# Side-chain recognition between a minibinder and a lipoyl-binding domain

The target is a lipoyl-binding domain-containing protein from Companilactobacillus.

Target sequence: MAIDKYLWVEKGDDTTRIGLTAAGQEALGKVKFIDLPVVGREIKVGDSTGEVEAQKAVIEFESPVSGTIVKVNDKLTDNPELLNGSEKDAWLFEVNN

Starting binder sequence: SLSPEERAEYEALFDRAIAAFERAGDEETVALVRRLRERFRENGPVNAKLYLKFLKRRLAELQ

All structures, and all effects of mutations on binding, are computed rather than measured.

## Trial 1. N47Y+Y51F

Two mutations alter the binder's third helix, where N47 and Y51 each form a hydrogen bond to target D35, and Y51 also packs against it. Predicted affinity falls sharply, and the starting design is kept. The variant cannot be placed reliably on the target. Phenylalanine lacks the donor hydroxyl and tyrosine has a very different reach from asparagine, so both bonds may be lost, although the two effects cannot be separated.

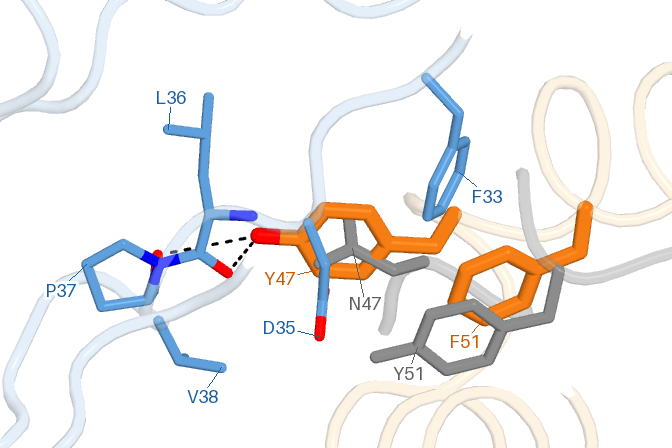
N47Y+Y51F near target F33, D35, L36, P37 and V38, with old side chains in gray, new ones in orange and target residues in blue. Only one of the repeated predictions is pictured each time, with dashes for its possible hydrogen bonds; the discussion ignores those that don't recur across predictions.

## Trial 2. F54W

Binder F54, in the third helix, rests against F33 on a target strand. Enlarging it to tryptophan is computed to be unfavorable, so phenylalanine stays. The new contacts are uncertain, but the double ring may be too broad for the space beside target F33.

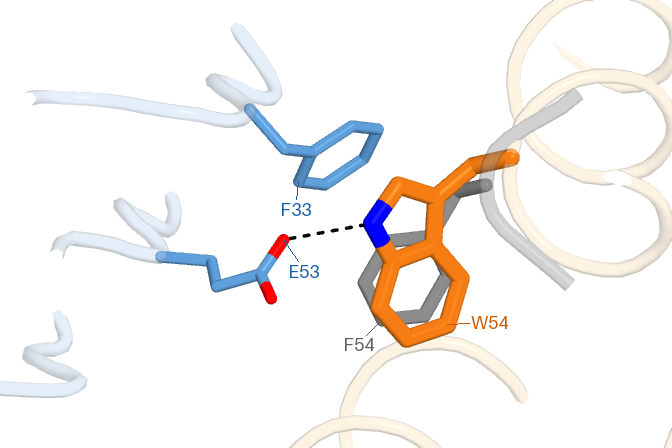
F54W beside target F33 and E53.

## Trial 3. N47V

Valine replaces binder N47, a hydrogen-bond partner of target D35. By the model, this variant is less likely to bind than the starting design, and it is set aside. No dependable structure of the complex emerges. A hydrocarbon side chain cannot donate a hydrogen bond, which probably leaves the target carboxylate less well satisfied.

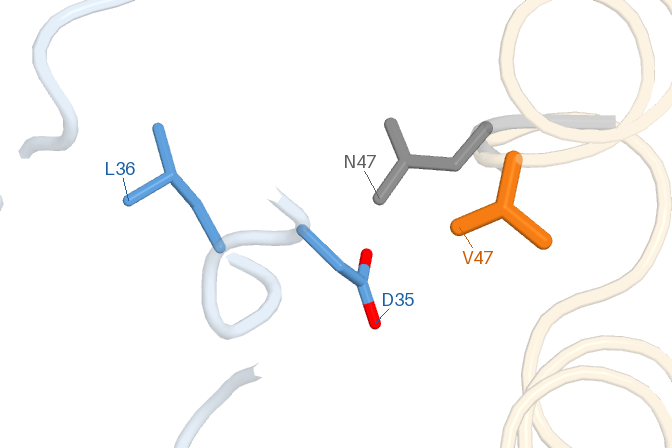
N47V with target D35 and L36.

## Trial 4. R39K+V46I

Binder R39, in the second helix, forms a salt bridge with target D35 while lying near the like charge of target R41. Binder V46, in the third helix, touches target V38. With both mutated, predicted affinity falls, and neither change is kept.

K39 bridges to target D35 and E51, and I46 still meets V38, but binder L36 loses its packing against target E51. These contacts do not clearly explain the decline, though they show that an added salt bridge need not improve a design.

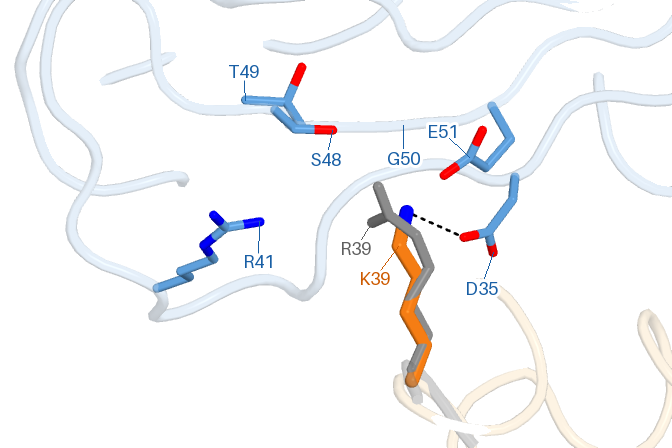
R39K among target D35, R41, S48, T49, G50 and E51.

## Trial 5. R35K+L36F

These positions are neighbors in the binder's second helix. R35 lies against target E51 and E60 and forms salt bridges with both, while L36 contacts target F33, D35 and E51. The pair of mutations is computed to be strongly unfavorable and is dropped. The binding geometry is unresolved. Lysine may span the two glutamates poorly, or phenylalanine may crowd the leucine's site, and the trial does not distinguish these possibilities.

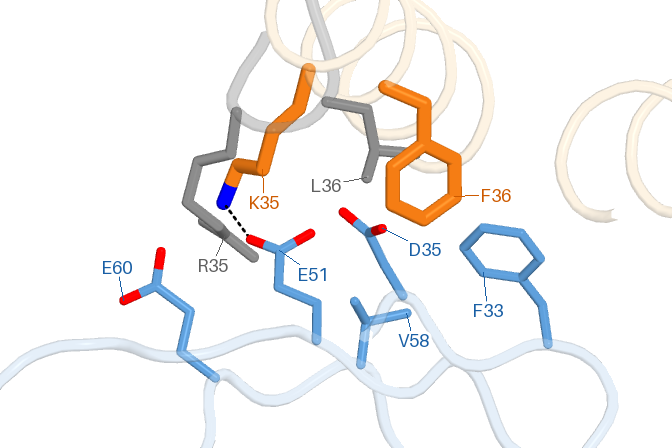
R35K+L36F with target F33, D35, E51, V58 and E60.

## Trial 6. R58H

Near the end of the third helix, binder R58 makes a salt bridge with target E53. Histidine here leaves the design much less likely to bind, by the model, and is not retained. Its contacts cannot be assigned. Being shorter and mostly uncharged at neutral pH, histidine probably fails to sustain the ion pair.

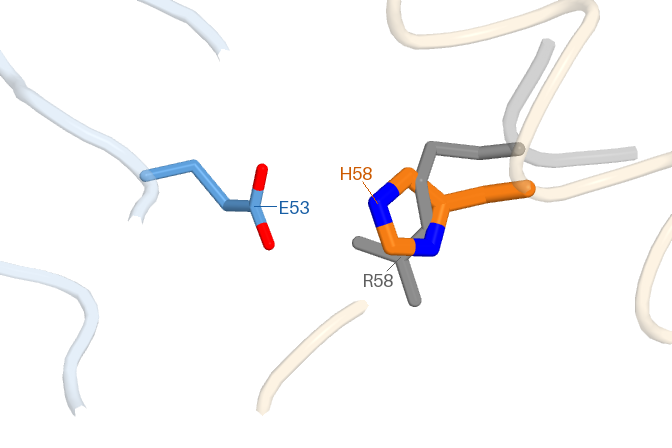
R58H next to target E53.

## Trial 7. R58E

Glutamate now replaces binder R58, reversing the charge that pairs with target E53. Predicted affinity falls steeply, and the starting design remains the best design so far. There is no trustworthy bound structure, but the likely cause is that attraction gives way to repulsion between two carboxylates.

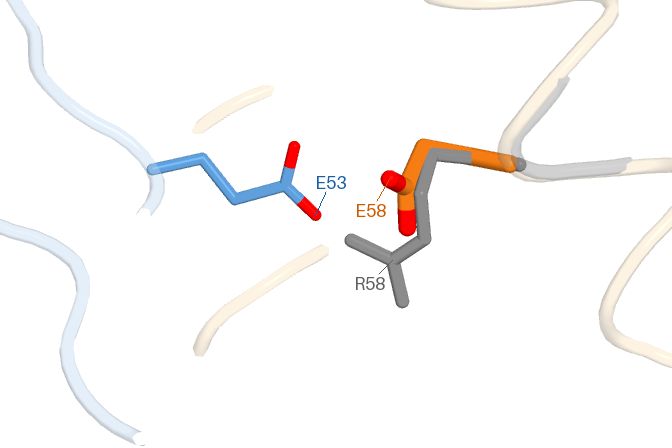
R58E near target E53, with the variant superimposed on the earlier design's pose.

## Trial 8. F54L

Leucine takes the place of binder F54, the aromatic partner of target F33. The exchange is computed to be highly unfavorable and is discarded. Although the model settles on no clear arrangement, the result suggests that hydrophobicity alone is insufficient here and that the flat face of the ring matters.

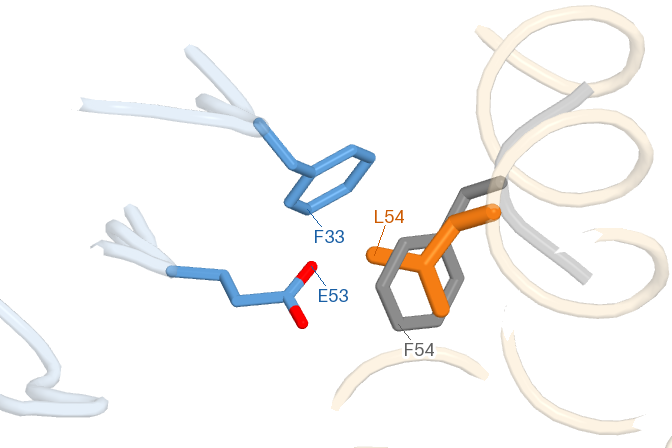
F54L alongside target F33 and E53.

## Trial 9. F54Y

This mutation adds a hydroxyl to the ring of binder F54, which packs against target F33. A large fall in predicted affinity follows, so F54 is again retained. Where the tyrosine would sit is uncertain. Its hydroxyl may clash or be shielded from water without a bonding partner. Taken with the tryptophan and leucine results, this points to a site closely matched to phenylalanine.

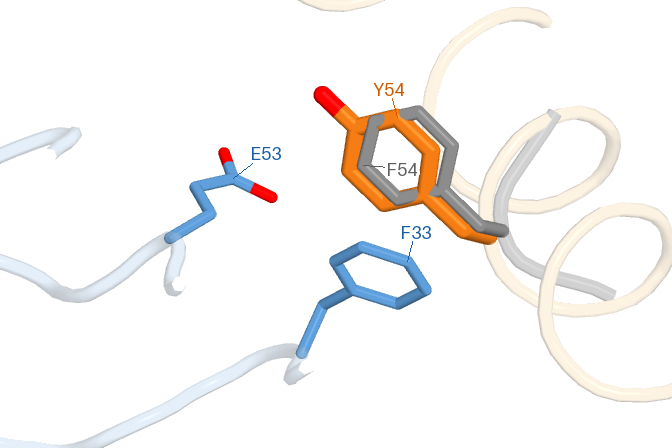
F54Y with target F33 and E53.

## Trial 10. R39S

Serine replaces binder R39, which pairs with target D35 and sits close to target R41. The model rates the variant less likely to bind, and arginine stays. No reliable contacts are available for serine. Losing the salt bridge plausibly costs more than is gained by removing a positive charge from beside R41.

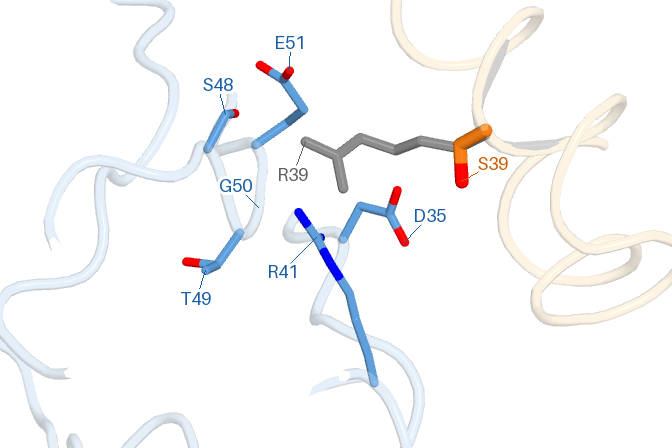
R39S overlaid on the earlier design's pose, with target D35, R41, S48, T49, G50 and E51.

## Trial 11. R35P+N43S

Both mutations lie in the binder's second helix, where R35 bridges target E51 and E60 and N43 touches target V38. Predicted affinity falls far below that of the starting design, and both are dropped. The complex is poorly defined. Proline removes the charge and may distort the helix, since it lacks a backbone NH, but a contribution from N43S cannot be excluded.

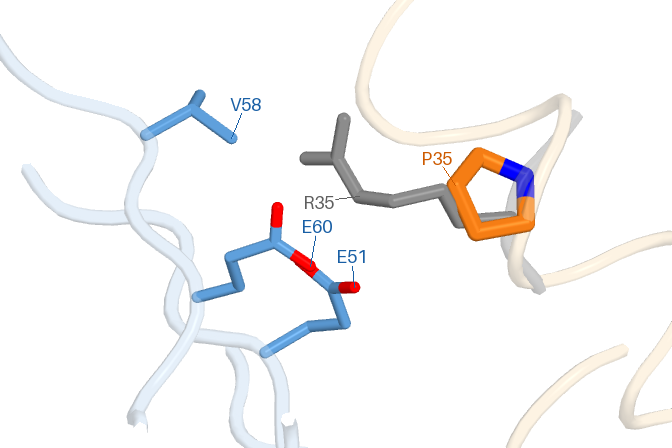
R35P placed on the earlier design's pose, with target E51, V58 and E60.

## Trial 12. R39T

Binder R39, the salt-bridge partner of target D35, becomes threonine. This is computed to be unfavorable and is not carried forward. The model gives no firm placement, but threonine, like serine, is short and neutral, and its hydroxyl is probably a poor substitute for a long cation reaching toward the aspartate.

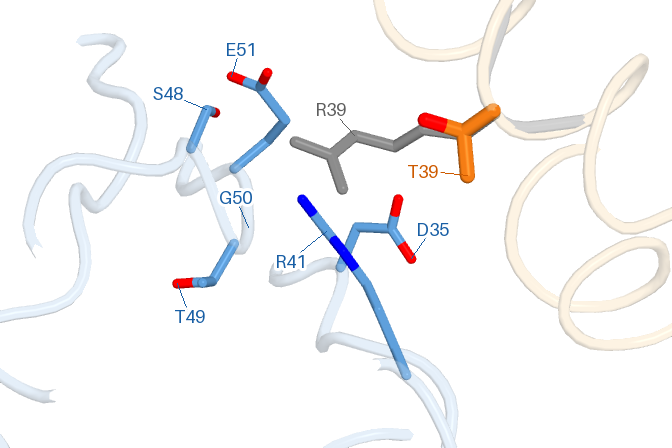
R39T superimposed on the earlier design's pose, with target D35, R41, S48, T49, G50 and E51.

## Trial 13. R35V

Valine is substituted for binder R35, which both packs and pairs with target E51 and E60. By the model, binding becomes far less likely, so R35 is kept. The new contacts are unknown. Valine has neither the charge nor the length to engage the glutamates, and its branching near the backbone suits a helix less well. Any of these could contribute.

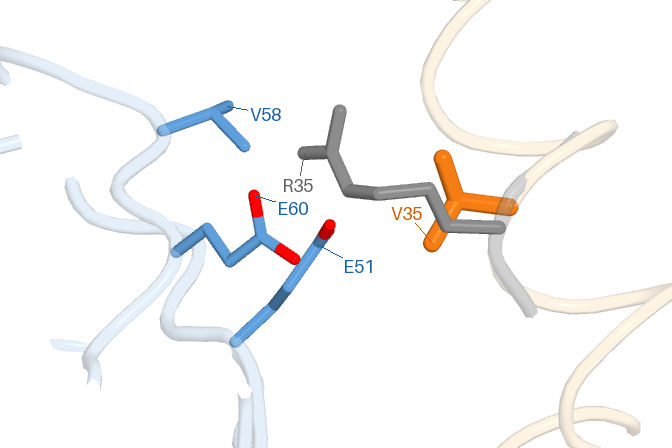
R35V facing target E51, V58 and E60.

## Trial 14. L36G

Glycine removes the side chain of binder L36, which nestles against target F33, D35 and E51. Predicted affinity falls markedly, and leucine is retained. No convincing complex is obtained. The mutation probably leaves a gap in the interface, and glycine's flexibility may also loosen the second helix.

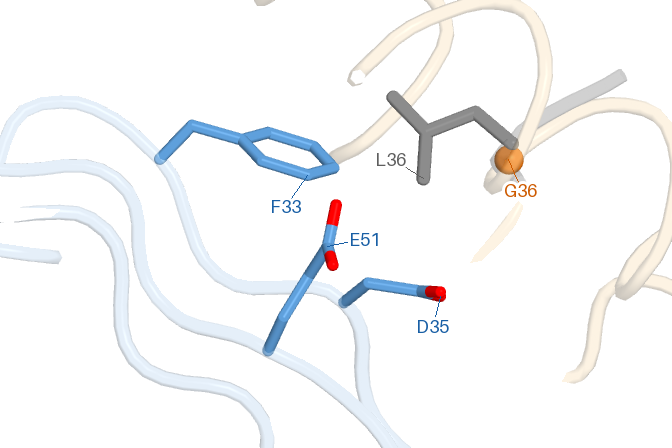
L36G opposite target F33, D35 and E51.

## Trial 15. R39A+F54Y

This trial changes both binder R39, paired with target D35, and binder F54, packed against target F33. The combination is computed to be very unfavorable, leaving the starting design in place. Its bound arrangement is unclear. F54Y alone carries a large penalty and could account for the result, so the cost of alanine at position 39 cannot be read from it.

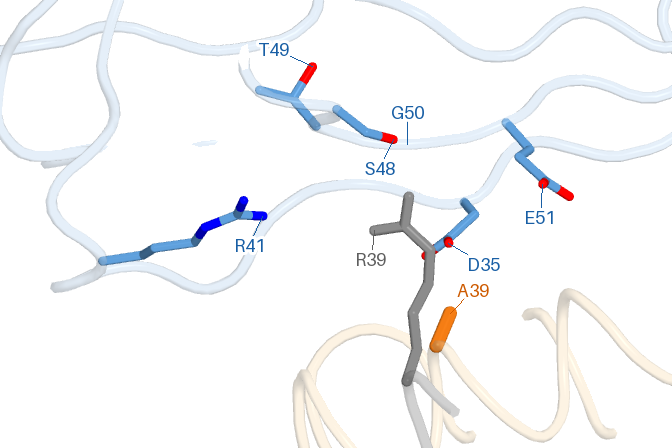
R39A among target D35, R41, S48, T49, G50 and E51.

## Trial 16. N47R

Arginine replaces binder N47, whose amide forms a hydrogen bond with target D35. Predicted affinity rises sharply, and the variant becomes the best design so far.

R47 forms a salt bridge with target D35, donates hydrogen bonds to the backbone of target L36 and P37, and packs against that same leucine. Elsewhere, binder R57 no longer lies close to the like charge of target K32. Arginine probably suits this site because its long chain and multiple donors engage both the strand's carboxylate and the adjoining loop, which valine and tyrosine could not do in the same way.

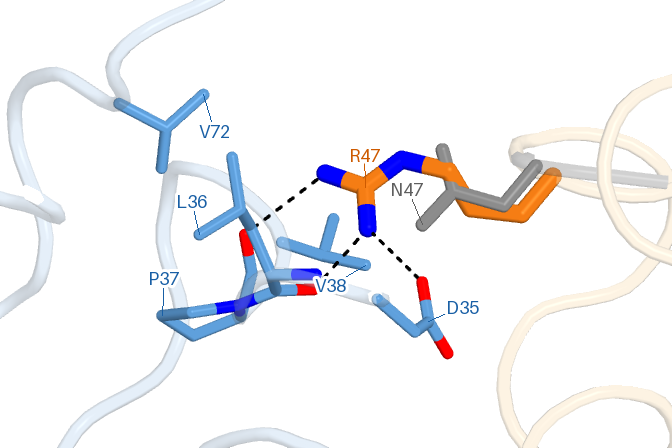
N47R with target D35, L36, P37, V38 and V72.

## Trial 17. R58K

In the design carrying N47R, lysine replaces binder R58, the partner of target E53. The mutation is computed to be favorable and joins N47R in the best design so far.

K58 keeps the salt bridge, while binder E61 now lies near the like charge of target E53. The contacts do not explain the gain, although lysine may simply fit the distance better. Set beside histidine and glutamate, it suggests that this position needs a full positive charge.

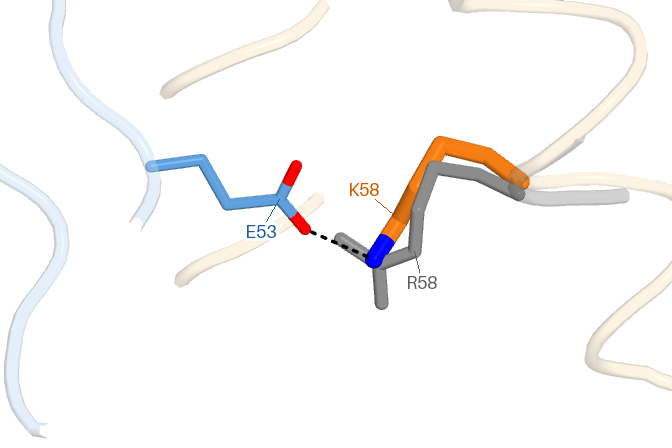
R58K beside target E53.

## Trial 18. R47F

Phenylalanine replaces binder R47, which engages target D35 and the loop backbone at L36 and P37. By the model, the variant is much less likely to bind than the best design so far, which keeps R47 and K58. The ring cannot be located with confidence. It offers bulk without charge or hydrogen-bond donors, supporting the inference that arginine's polar interactions are what count here.

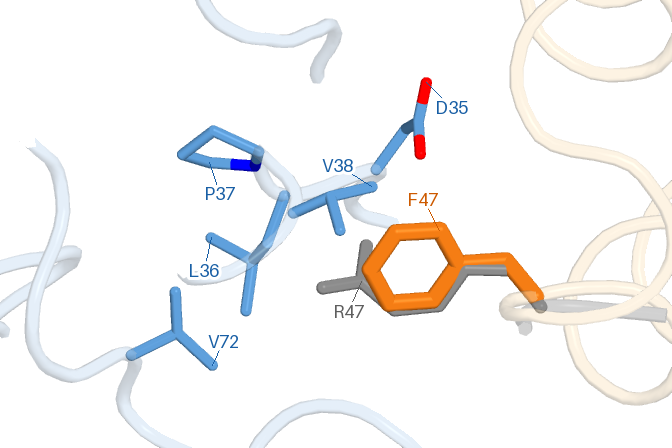
R47F near target D35, L36, P37, V38 and V72.

## Trial 19. E28A+T29I

Early in the binder's second helix, E28 packs against target V58, while T29 has no persistent contact with the target. With both mutations, predicted affinity rises, and the pair is carried forward.

A28 still touches target V58, and I29 now packs against target E53, as does binder K58. Meanwhile binder L32 loses a contact with E53, and binder R39 loses a hydrogen bond to the backbone of target T49. The gain may come from added packing, from removing a negative charge near an acidic surface, or from a more stable helix. Neither mutation is tested alone, so neither can be given the credit.

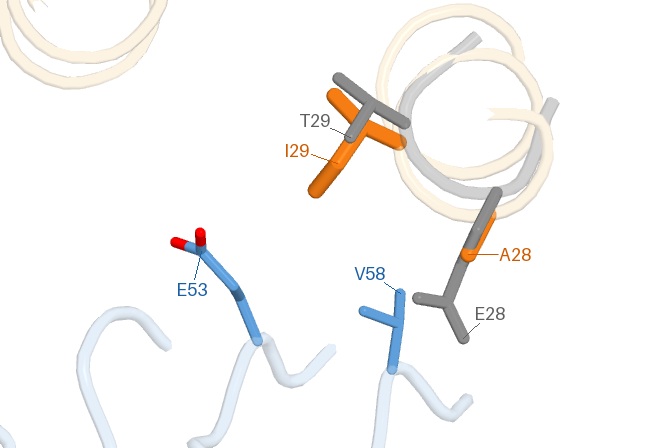
E28A+T29I with target E53 and V58.

## The final design

The best design overall carries E28A+T29I+N47R+R58K, and its predicted affinity is far above that of the starting design.

Final binder sequence: SLSPEERAEYEALFDRAIAAFERAGDEAIVALVRRLRERFRENGPVRAKLYLKFLKRKLAELQ

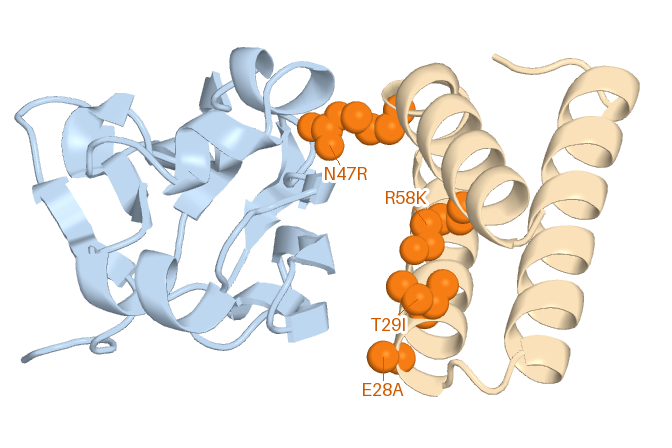
The whole final complex, with the target in pale blue, the binder in pale orange and side chains that differ from the start as orange spheres.

## What this target wants from a binder

The predictions favor two helices that present positive side chains to the acidic strand residues D35, E51, E53 and E60 of the target, around a closely fitted hydrophobic contact with target F33.

At target D35, the favored binder partners are R39, R47 and the hydroxyl of Y51, with R47 also reaching the backbone of the adjoining loop. Binder R35 serves target E51 and E60 together. Target E53 pairs with binder R57 and a cation at position 58, where lysine is preferred to arginine.

Against target F33, the predictions favor binder L36 and F54, with phenylalanine ranked above every replacement tried at position 54. Binder A28 and I29 are favored as a pair beside target V58 and E53. The final model also places binder N43 and V46 against target V38, binder L32 against target E51 and V58, binder L50 against target F33 and T77, and binder K53 in a salt bridge with target D78, though none of these positions is tested on its own.

By the model, a binder should avoid short neutral residues at positions 35 and 39, hydrophobic residues at 47, and histidine or an acid at 58. Glycine or proline in the middle of the second helix is also best avoided, as is changing the size or polarity of the ring at 54. Even conservative exchanges need checking at each site, because reach and shape appear to matter alongside charge.